Engineer: This site on translation initiation factor IF-1 mixes acidic side chains with hydrophobic ones, so a nanobody must cover nonpolar surface without stranding a charge. The target sequence is: MAKKDGAIEVEGRVVEPLPNAMFRIELENGHKVLAHISGKMRQHYIRILPEDRVVVELSPYDLSRGRIVYRYK

The starting nanobody is: QVQLVESGGGLVQAGGSLRLSCAASGSISNLRAMGWYRQAPGKQRELVAVIYAGGLTLYADSVEGRSTISSDNAKNTVYLQLSSLKPEDTAVYYCNARIRVSPGSYETIYYWGQGTQVTVSS

Modelled complex:
């Protein structure tokens, strides 16, 4: 479907899980962001593990935070 | 389906500057990002800089403060301005484009240019 307005999609690697379905994600340059799992992925019980490659939608209002919307296989 | 043409490499003295260009053509309507990577002899290819659709830029620590990635969306071209060049920056620089498989997909195809040599003499 259509991309949400203002979303910035980046690729990253999962560093570690955090409480409440949050994760620390490392971007390609080594910088870290915090992301929660998307509602769709939560609905389908998608597990996110360290070293997984993911797509994160970053907030245009806070580029240090986002949500995980996809996990590569 | 996508072609990338790099230019701007060459021989430059330490402390100098270069501007690399990468023009993308073909089926690029689903472009996610464009970027620059480099590979020196005997080393693995490493990120230099990437610019995402929406304007976010990321830089490797080794070039932060000495490089600027920018885009001309009308020409589907990205530029990498390198300054204060050091012999350690000597490498083949590769342009990269990341294209979504389709408008609603997160699956991504990576395209690479042929590379352009940058040589920094002391």
């Amino acid at each position: 479907m259509a991309k949400k307005d203002g979303a910035i999609e980046v690729e990253g690697r999962v560093v570690e899980p955090l409480p409440n379905a949050m994760f620390r994600i490392e971007l390609e340059n080594g910088h870290k962001v915090l992301a929660h799992i998307s509602g769709k992925m939560r609905q389908h019980y998608i597990r996110i593990l360290p070293e997984d490659r993911v797509v994160v939608e970053l907030s245009p209002y806070d580029l240090s935070r986002g949500r995980i919307v996809y996990r590569y296989k | 389906q996508v072609q990338l043409v790099e230019s701007g490499g060459g021989l430059v003295q330490a402390g100098g500057s270069l501007r690399l260009s990468c023009a993308a053509s073909g089926s690029i309507s689903n472009l996610r990002a464009m970027g620059w990577y480099r590979q020196a002899p005997g080393k693995q290819r490493e990120l230099v800089a990437v610019i995402y659709a929406g304007g976010l830029t990321l830089y490797a620590d080794s070039v932060e403060g000495r490089s600027t990635i920018s885009s001309d969306n009308a020409k589907n071209t990205v530029y990498l301005q390198l300054s204060s060049l050091k012999p350690e920056d000597t490498a083949v620089y590769y342009c990269n484009a990341r294209i979504r498989v389709s408008p609603g997909s997160y699956e991504t195809i990576y395209y690479w240019g042929q590379g352009t040599q940058v040589t920094v003499s002391s």

Numbering runs sequentially along each chain. How do they meet?

Analyst: The structures and effects on binding are all computed, and none has been tested experimentally. Binder Arg32, Arg98 and Arg100 face a cluster formed by target Glu9, Glu11 and Glu28. CDR2 lies along target Ile8, Val10 and Leu27, while CDR3 reaches Val69, Tyr70 and Tyr72.

Engineer: The first step is Arg32→Lys in CDR1. The arginine forms salt bridges with target Glu9 and Glu11 and a hydrogen bond with Tyr72. What happens?

Analyst: The variant ranks about level, so the start remains the working design. Lysine keeps only the Glu9 bridge, suggesting that arginine's wider network is dispensable here.

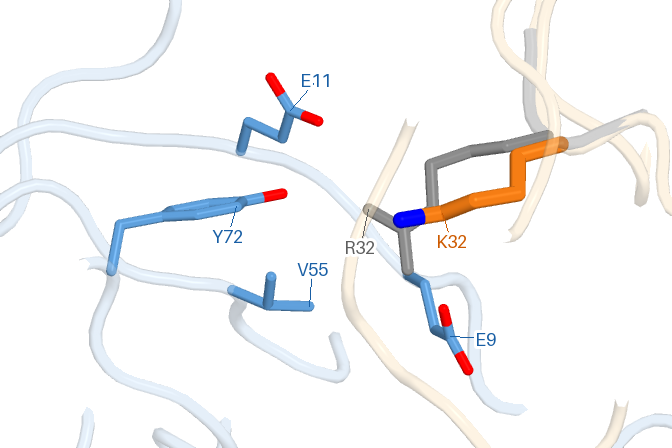
Arg32→Lys beside target Glu9, Glu11 and Tyr72, with the old side chain gray, the new one orange and the target blue. Dashes in these pictures mark polar contacts in a single prediction; the text goes by what most predictions agree on, which may be fewer bonds.

Engineer: What about Tyr52→Asp with Tyr106→Ile? In CDR2, Tyr52 rests on target Glu9 and Val10 and hydrogen-bonds to Glu28. In CDR3, Tyr106 lies against Glu9, Val55, Val69 and Tyr70, its backbone bonding to Tyr72.

Analyst: The pair is a large predicted loss, with no reliable binding geometry. Aspartate among glutamates could be repelled, but both aromatic rings go at once, so neither mutation can be singled out.

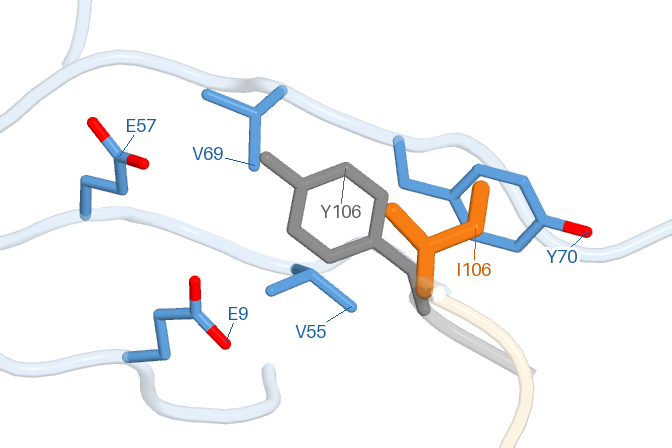
Tyr106→Ile overlaid on the working design's pose, near target Glu9, Val69 and Tyr70.

Engineer: Binder Leu58, in CDR2, nestles against target Leu27 and Asn29. How does Leu58→Asn fare?

Analyst: It ranks far lower, and the complex has no dependable arrangement. Asparagine is similar in size but polar, so this spot probably needs a hydrophobic partner for Leu27.

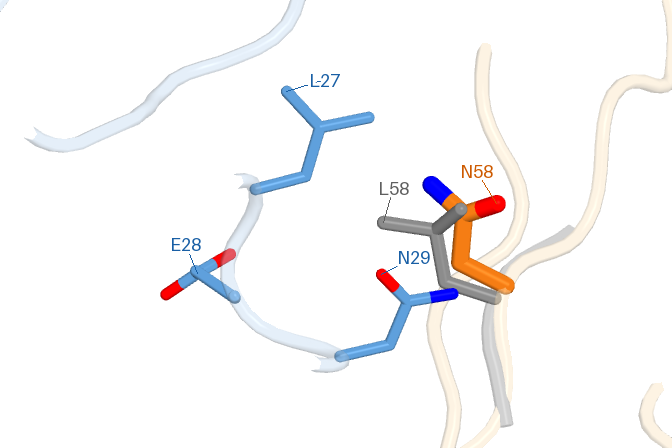
Binder Leu58→Asn near target Leu27, Glu28 and Asn29.

Engineer: Next is Leu56→Phe with Thr108→Ala. Leu56 in CDR2 touches target Ile8, and Thr108 in CDR3 grazes Glu11 and Tyr72.

Analyst: Together they are predicted to boost binding, and both enter the working design. Phe56 spreads over target Ile8, Val10, Leu58 and Leu63, while Ala108 just brushes Tyr72. Elsewhere, binder Tyr106 trades its backbone bond to Tyr72 for a hydrogen bond to target Glu57. Covering more hydrophobic surface may help, but this step cannot divide the credit.

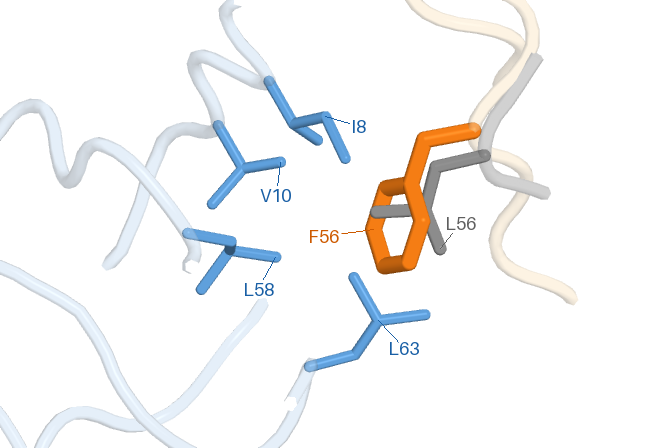
Leu56→Phe among target Ile8, Val10, Leu58 and Leu63.

Engineer: Binder Tyr106 now has that Glu57 bond and sits on target Glu9, Val69 and Tyr70. What does Tyr106→Phe do?

Analyst: Predicted binding is essentially unchanged, and tyrosine stays. Phenylalanine loses the hydrogen bond but covers the same residues, so the hydroxyl appears to add little.

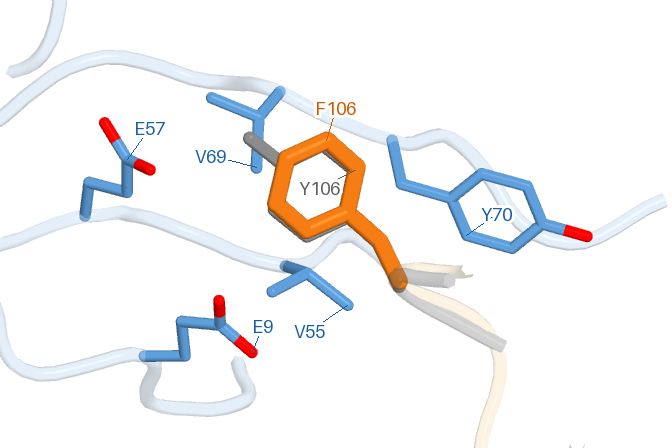
Tyr106→Phe with target Glu9, Glu57, Val69 and Tyr70.

Engineer: And Tyr106→Asp, against those same neighbors?

Analyst: That scores below the working design. Aspartate still touches target Val69 and Tyr70 but brings a negative charge close to Glu9. Repulsion and the missing ring probably both contribute.

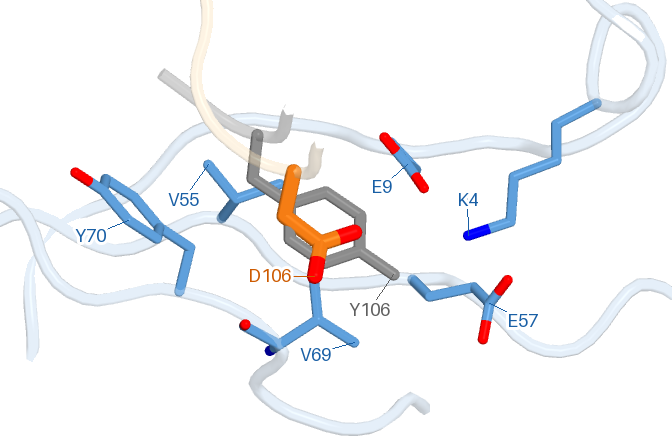
Tyr106→Asp near target Glu9, Val69 and Tyr70.

Engineer: Gly55 in CDR2 has no consistent contact with the target. What comes of Gly55→Asn?

Analyst: A predicted gain, which is carried forward. Asn55 makes no lasting contact either, although binder Phe56 now reaches target Leu27, and binder Glu107 reaches Tyr72. The loop may settle differently, but the contacts offer no direct explanation.

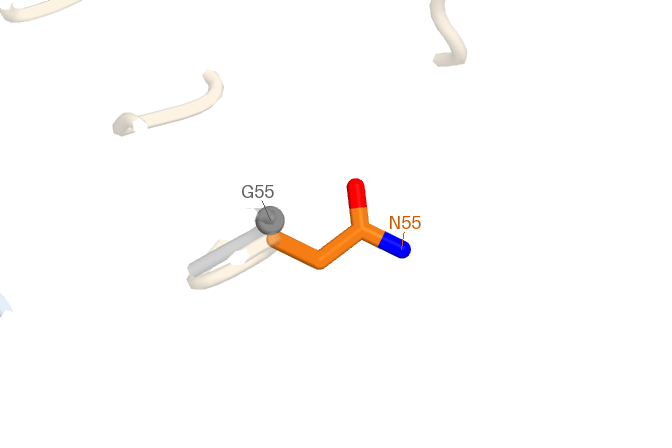
Gly55→Asn, with no target residue close enough to be drawn.

Engineer: Consider Tyr52→Arg with Arg98→Pro. Tyr52 retains its contacts and now also bonds to the backbone of target Glu11. Arg98, in CDR3, forms salt bridges with Glu11 and Glu28.

Analyst: This is predicted to diminish binding sharply, leaving no trustworthy model of the complex. The new arginine does not make up for what is removed. The lost ring, the lost bridges or proline's backbone constraint could each be responsible.

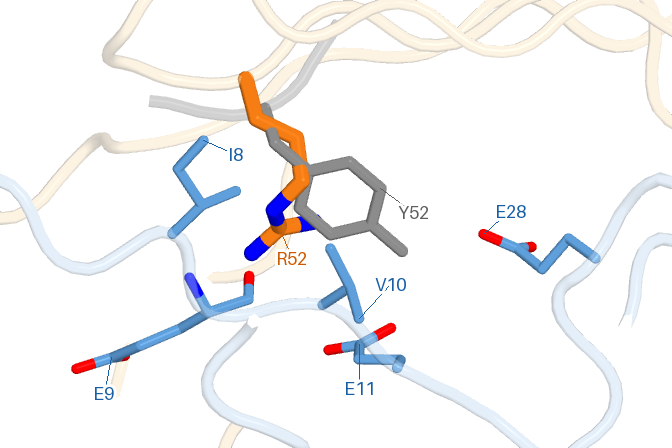
Tyr52→Arg overlaid on the working design's pose, near target Glu9, Val10, Glu11 and Glu28.

Engineer: Phe56→Leu restores the binder's original residue. The ring currently covers target Ile8, Val10, Leu27, Leu58 and Leu63. How does it compare?

Analyst: The two rank about the same, and phenylalanine stays. Leucine touches only Ile8, so the wider coverage seems unnecessary, at least with Asn55 present. That cautions against crediting the earlier gain to the ring alone.

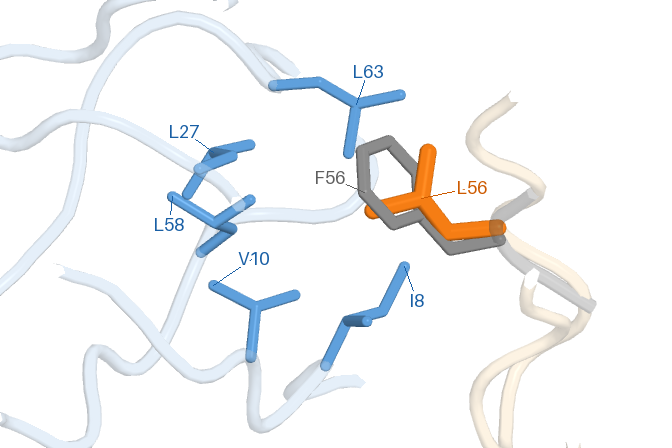
Phe56→Leu beside target Ile8, Val10, Leu27, Leu58 and Leu63.

Engineer: Now Arg32→Gln with Gly104→Trp. Arg32 bridges target Glu9 and Glu11, leans on Val55 and bonds to Tyr72. Gly104 in CDR3 has no regular partner.

Analyst: There is no clear predicted gain or loss, and neither is kept. Gln32 merely skims target Met1, Glu9, Glu11 and Tyr72, and Trp104 finds no stable contact. Binder Tyr52 loses its Glu28 bond, while framework Asp61 gains one to target His31. The charge at position 32 looks expendable, though such shifts could mask a cost.

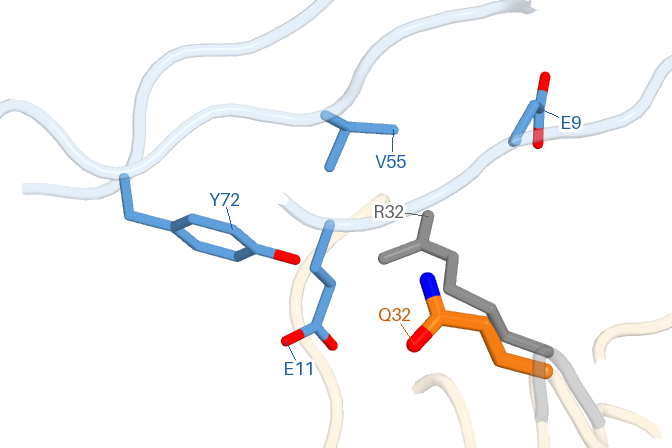
Arg32→Gln near target Glu9, Glu11, Val55 and Tyr72.

Engineer: Glu107 in CDR3 hydrogen-bonds to target Tyr70 and lies against both it and Tyr72. What about Glu107→Met?

Analyst: It scores level with the working design, which keeps glutamate. Methionine retains only the packing against Tyr70, so the hydrogen bond is probably not decisive.

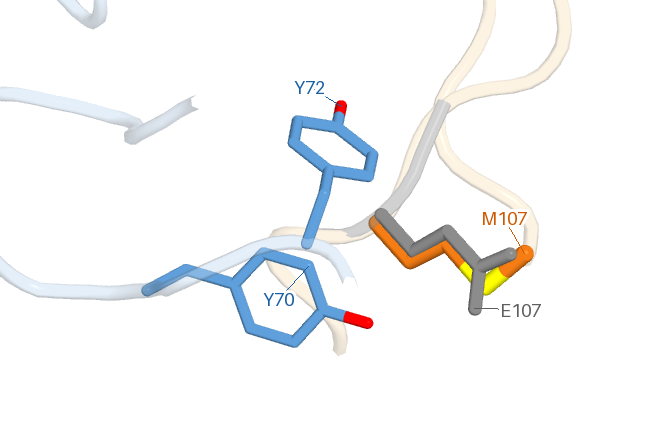
Glu107→Met beside target Tyr70 and Tyr72.

Engineer: Arg98→Phe replaces the binder side chain bridging target Glu11 and Glu28, this time as a single mutation. What is the result?

Analyst: A large predicted loss, with no credible docked arrangement. A nonpolar ring cannot pair with carboxylates and may shield them from water without compensation.

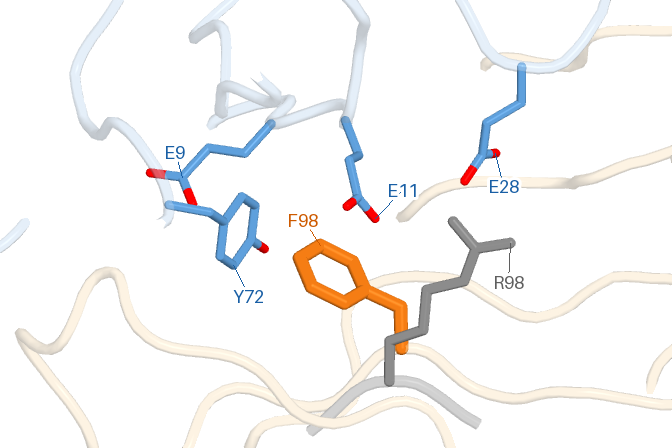
Arg98→Phe near target Glu9, Glu11, Glu28 and Tyr72.

Engineer: Take Ser29→Tyr with Tyr52→Asn. Ser29 in CDR1 makes no sustained contact, while Tyr52 covers target Glu9 and Val10 and bonds to Glu28 and the Glu11 backbone.

Analyst: The pair ranks far lower, and its placement on the target is uncertain. Losing Tyr52 is the likelier cause, since every variant lacking it fares this way. Each carries a second mutation, however, so that remains an inference.

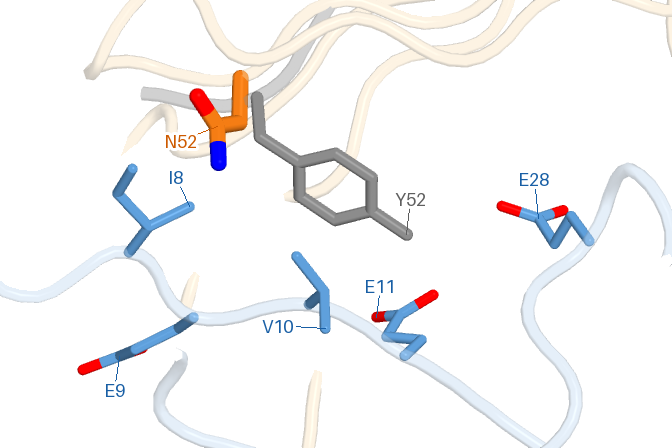
Tyr52→Asn overlaid on the working design's pose, near target Glu9, Val10, Glu11 and Glu28.

Engineer: What does Gly104→Ile do on its own, at that CDR3 position with no steady partner?

Analyst: The ranking hardly moves, and glycine stays. Isoleucine also fails to engage the target. CDR2 picks up contacts with target Met1 and Lys3, without a predicted benefit.

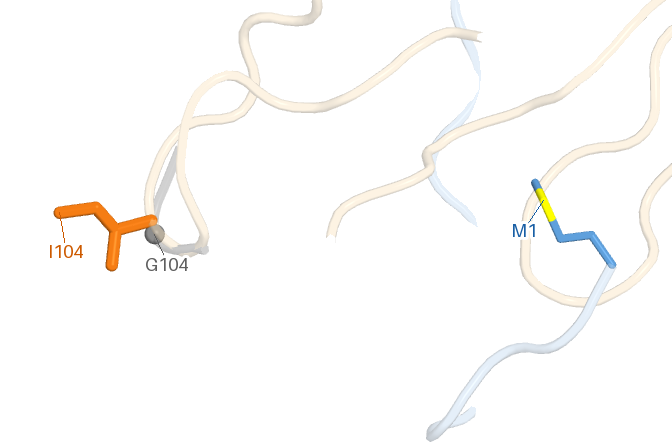
Gly104→Ile with target Met1.

Engineer: And Arg98→Asp, where the binder's arginine pairs with target Glu11 and Glu28?

Analyst: It scores far below the working design and yields no convincing complex. Reversing the charge probably turns attraction into repulsion. Since neutral phenylalanine also ranks far lower, losing the salt bridges may be costly enough by itself.

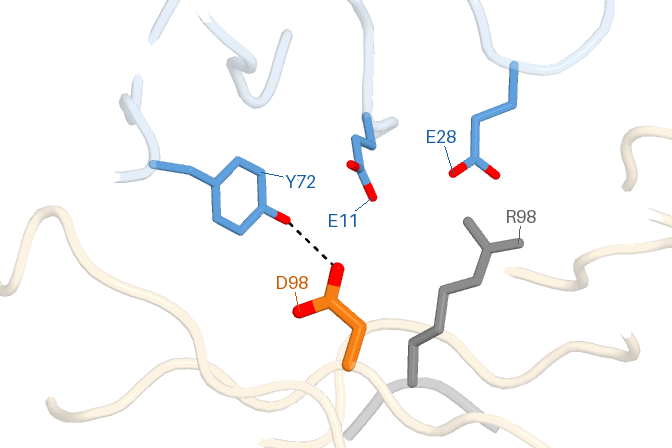
Arg98→Asp near target Glu11, Glu28 and Tyr72.

Engineer: Next comes Arg32→Lys with Ala53→Pro. Arg32 engages target Glu9, Glu11, Val55 and Tyr72, and Ala53 in CDR2 lightly brushes Ile8.

Analyst: The combination is predicted to diminish binding. Lys32 bridges only Glu11, and Pro53 meets target Met1 and Lys3. Binder Tyr52 loses its bond to the Glu11 backbone, and Phe56 leaves target Leu27. Lysine alone is neutral in the starting design, which points tentatively to proline distorting CDR2.

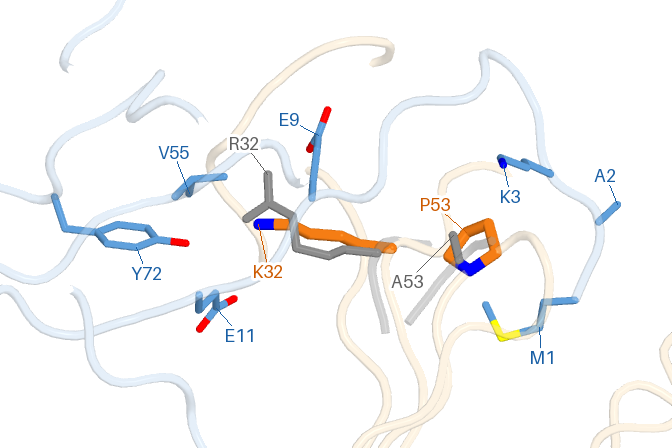
Arg32→Lys and Ala53→Pro with target Met1, Lys3, Glu9 and Glu11.

Engineer: Tyr59 in CDR2 hydrogen-bonds through its backbone to target Asn29. How does Tyr59→Phe rank?

Analyst: About equal, so tyrosine remains. The bond persists, as expected for a contact that does not use the side chain.

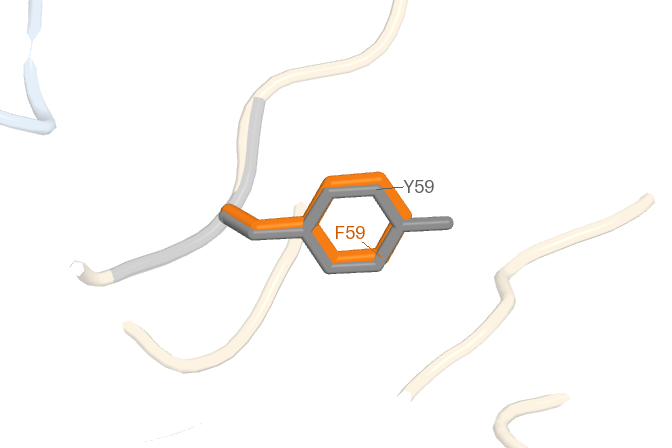
Tyr59→Phe, with no target residue near enough to be drawn.

Engineer: Gly54 in CDR2 makes only glancing contact with target Ile8. What about Gly54→Arg?

Analyst: It ranks higher and joins the working design. Arg54 lies along target Lys4, Asp5, Ile8 and Pro60, hydrogen-bonds to the backbones of Asp5 and Gly6, and pairs its own backbone with that of Lys3. Binder Arg32 gives up its Tyr72 bond, and Tyr52 its Glu11 bond. The likely benefit is a grip on the target's N-terminal segment, where arginine supplies reach and hydrogen-bond donors without forming a salt bridge.

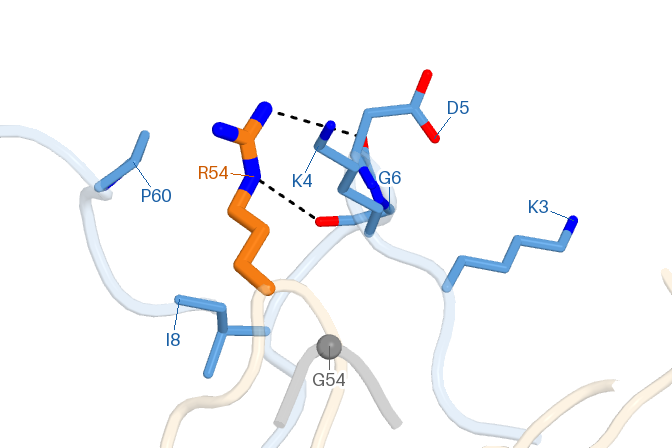
Gly54→Arg among target Lys3, Lys4, Asp5, Gly6, Ile8 and Pro60.

Engineer: Binder Phe56 now rests on target Ile8, Val10, Leu58 and Leu63. What does Phe56→Tyr change?

Analyst: Predicted binding holds steady, and phenylalanine is retained. Tyrosine covers the same residues, and its hydroxyl is apparently tolerated without finding a partner.

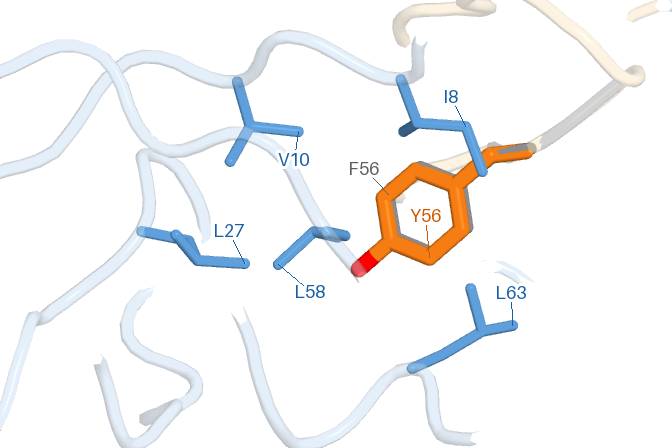
Phe56→Tyr beside target Ile8, Val10, Leu58 and Leu63.

Engineer: Which design comes out best overall?

Analyst: The one carrying Gly54→Arg, Gly55→Asn, Leu56→Phe and Thr108→Ala. It ranks far above the start, and its interface is modeled with confidence. Its sequence is: QVQLVESGGGLVQAGGSLRLSCAASGSISNLRAMGWYRQAPGKQRELVAVIYARNFTLYADSVEGRSTISSDNAKNTVYLQLSSLKPEDTAVYYCNARIRVSPGSYEAIYYWGQGTQVTVSS

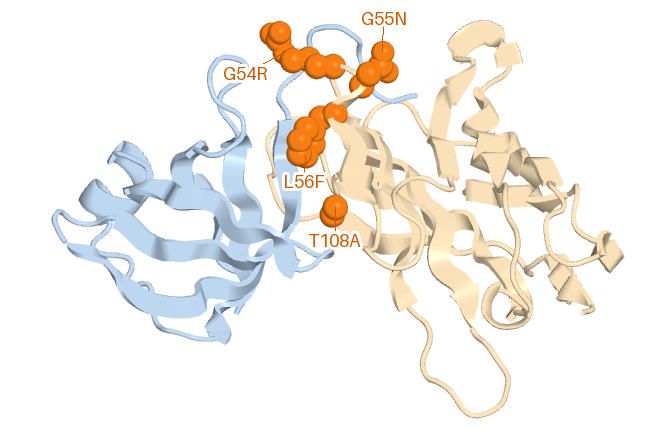
The final complex, with the target pale blue, the binder pale orange and side chains that differ from the start as orange spheres.

Engineer: So what does this target want from a binder?

Analyst: The predictions favor arginine at binder position 98, paired with target Glu11 and Glu28, and hydrophobic leucine at binder position 58, against target Leu27. They also support keeping Tyr52 over target Glu9 and Val10, though its role is never isolated. Position 106 suits an aromatic ring against target Val69 and Tyr70.

Arginine at binder position 54 adds a predicted hold on the target's N-terminal backbone, and asparagine is favored at 55 for less obvious reasons. Leucine, phenylalanine and tyrosine all serve at 56, while binder positions 32, 59, 104 and 107 show some latitude.

The changes to avoid, on these predictions, are acidic side chains facing the glutamate cluster, removal of the charge at binder position 98, a small polar replacement for binder Leu58 and, more tentatively, proline at binder position 53.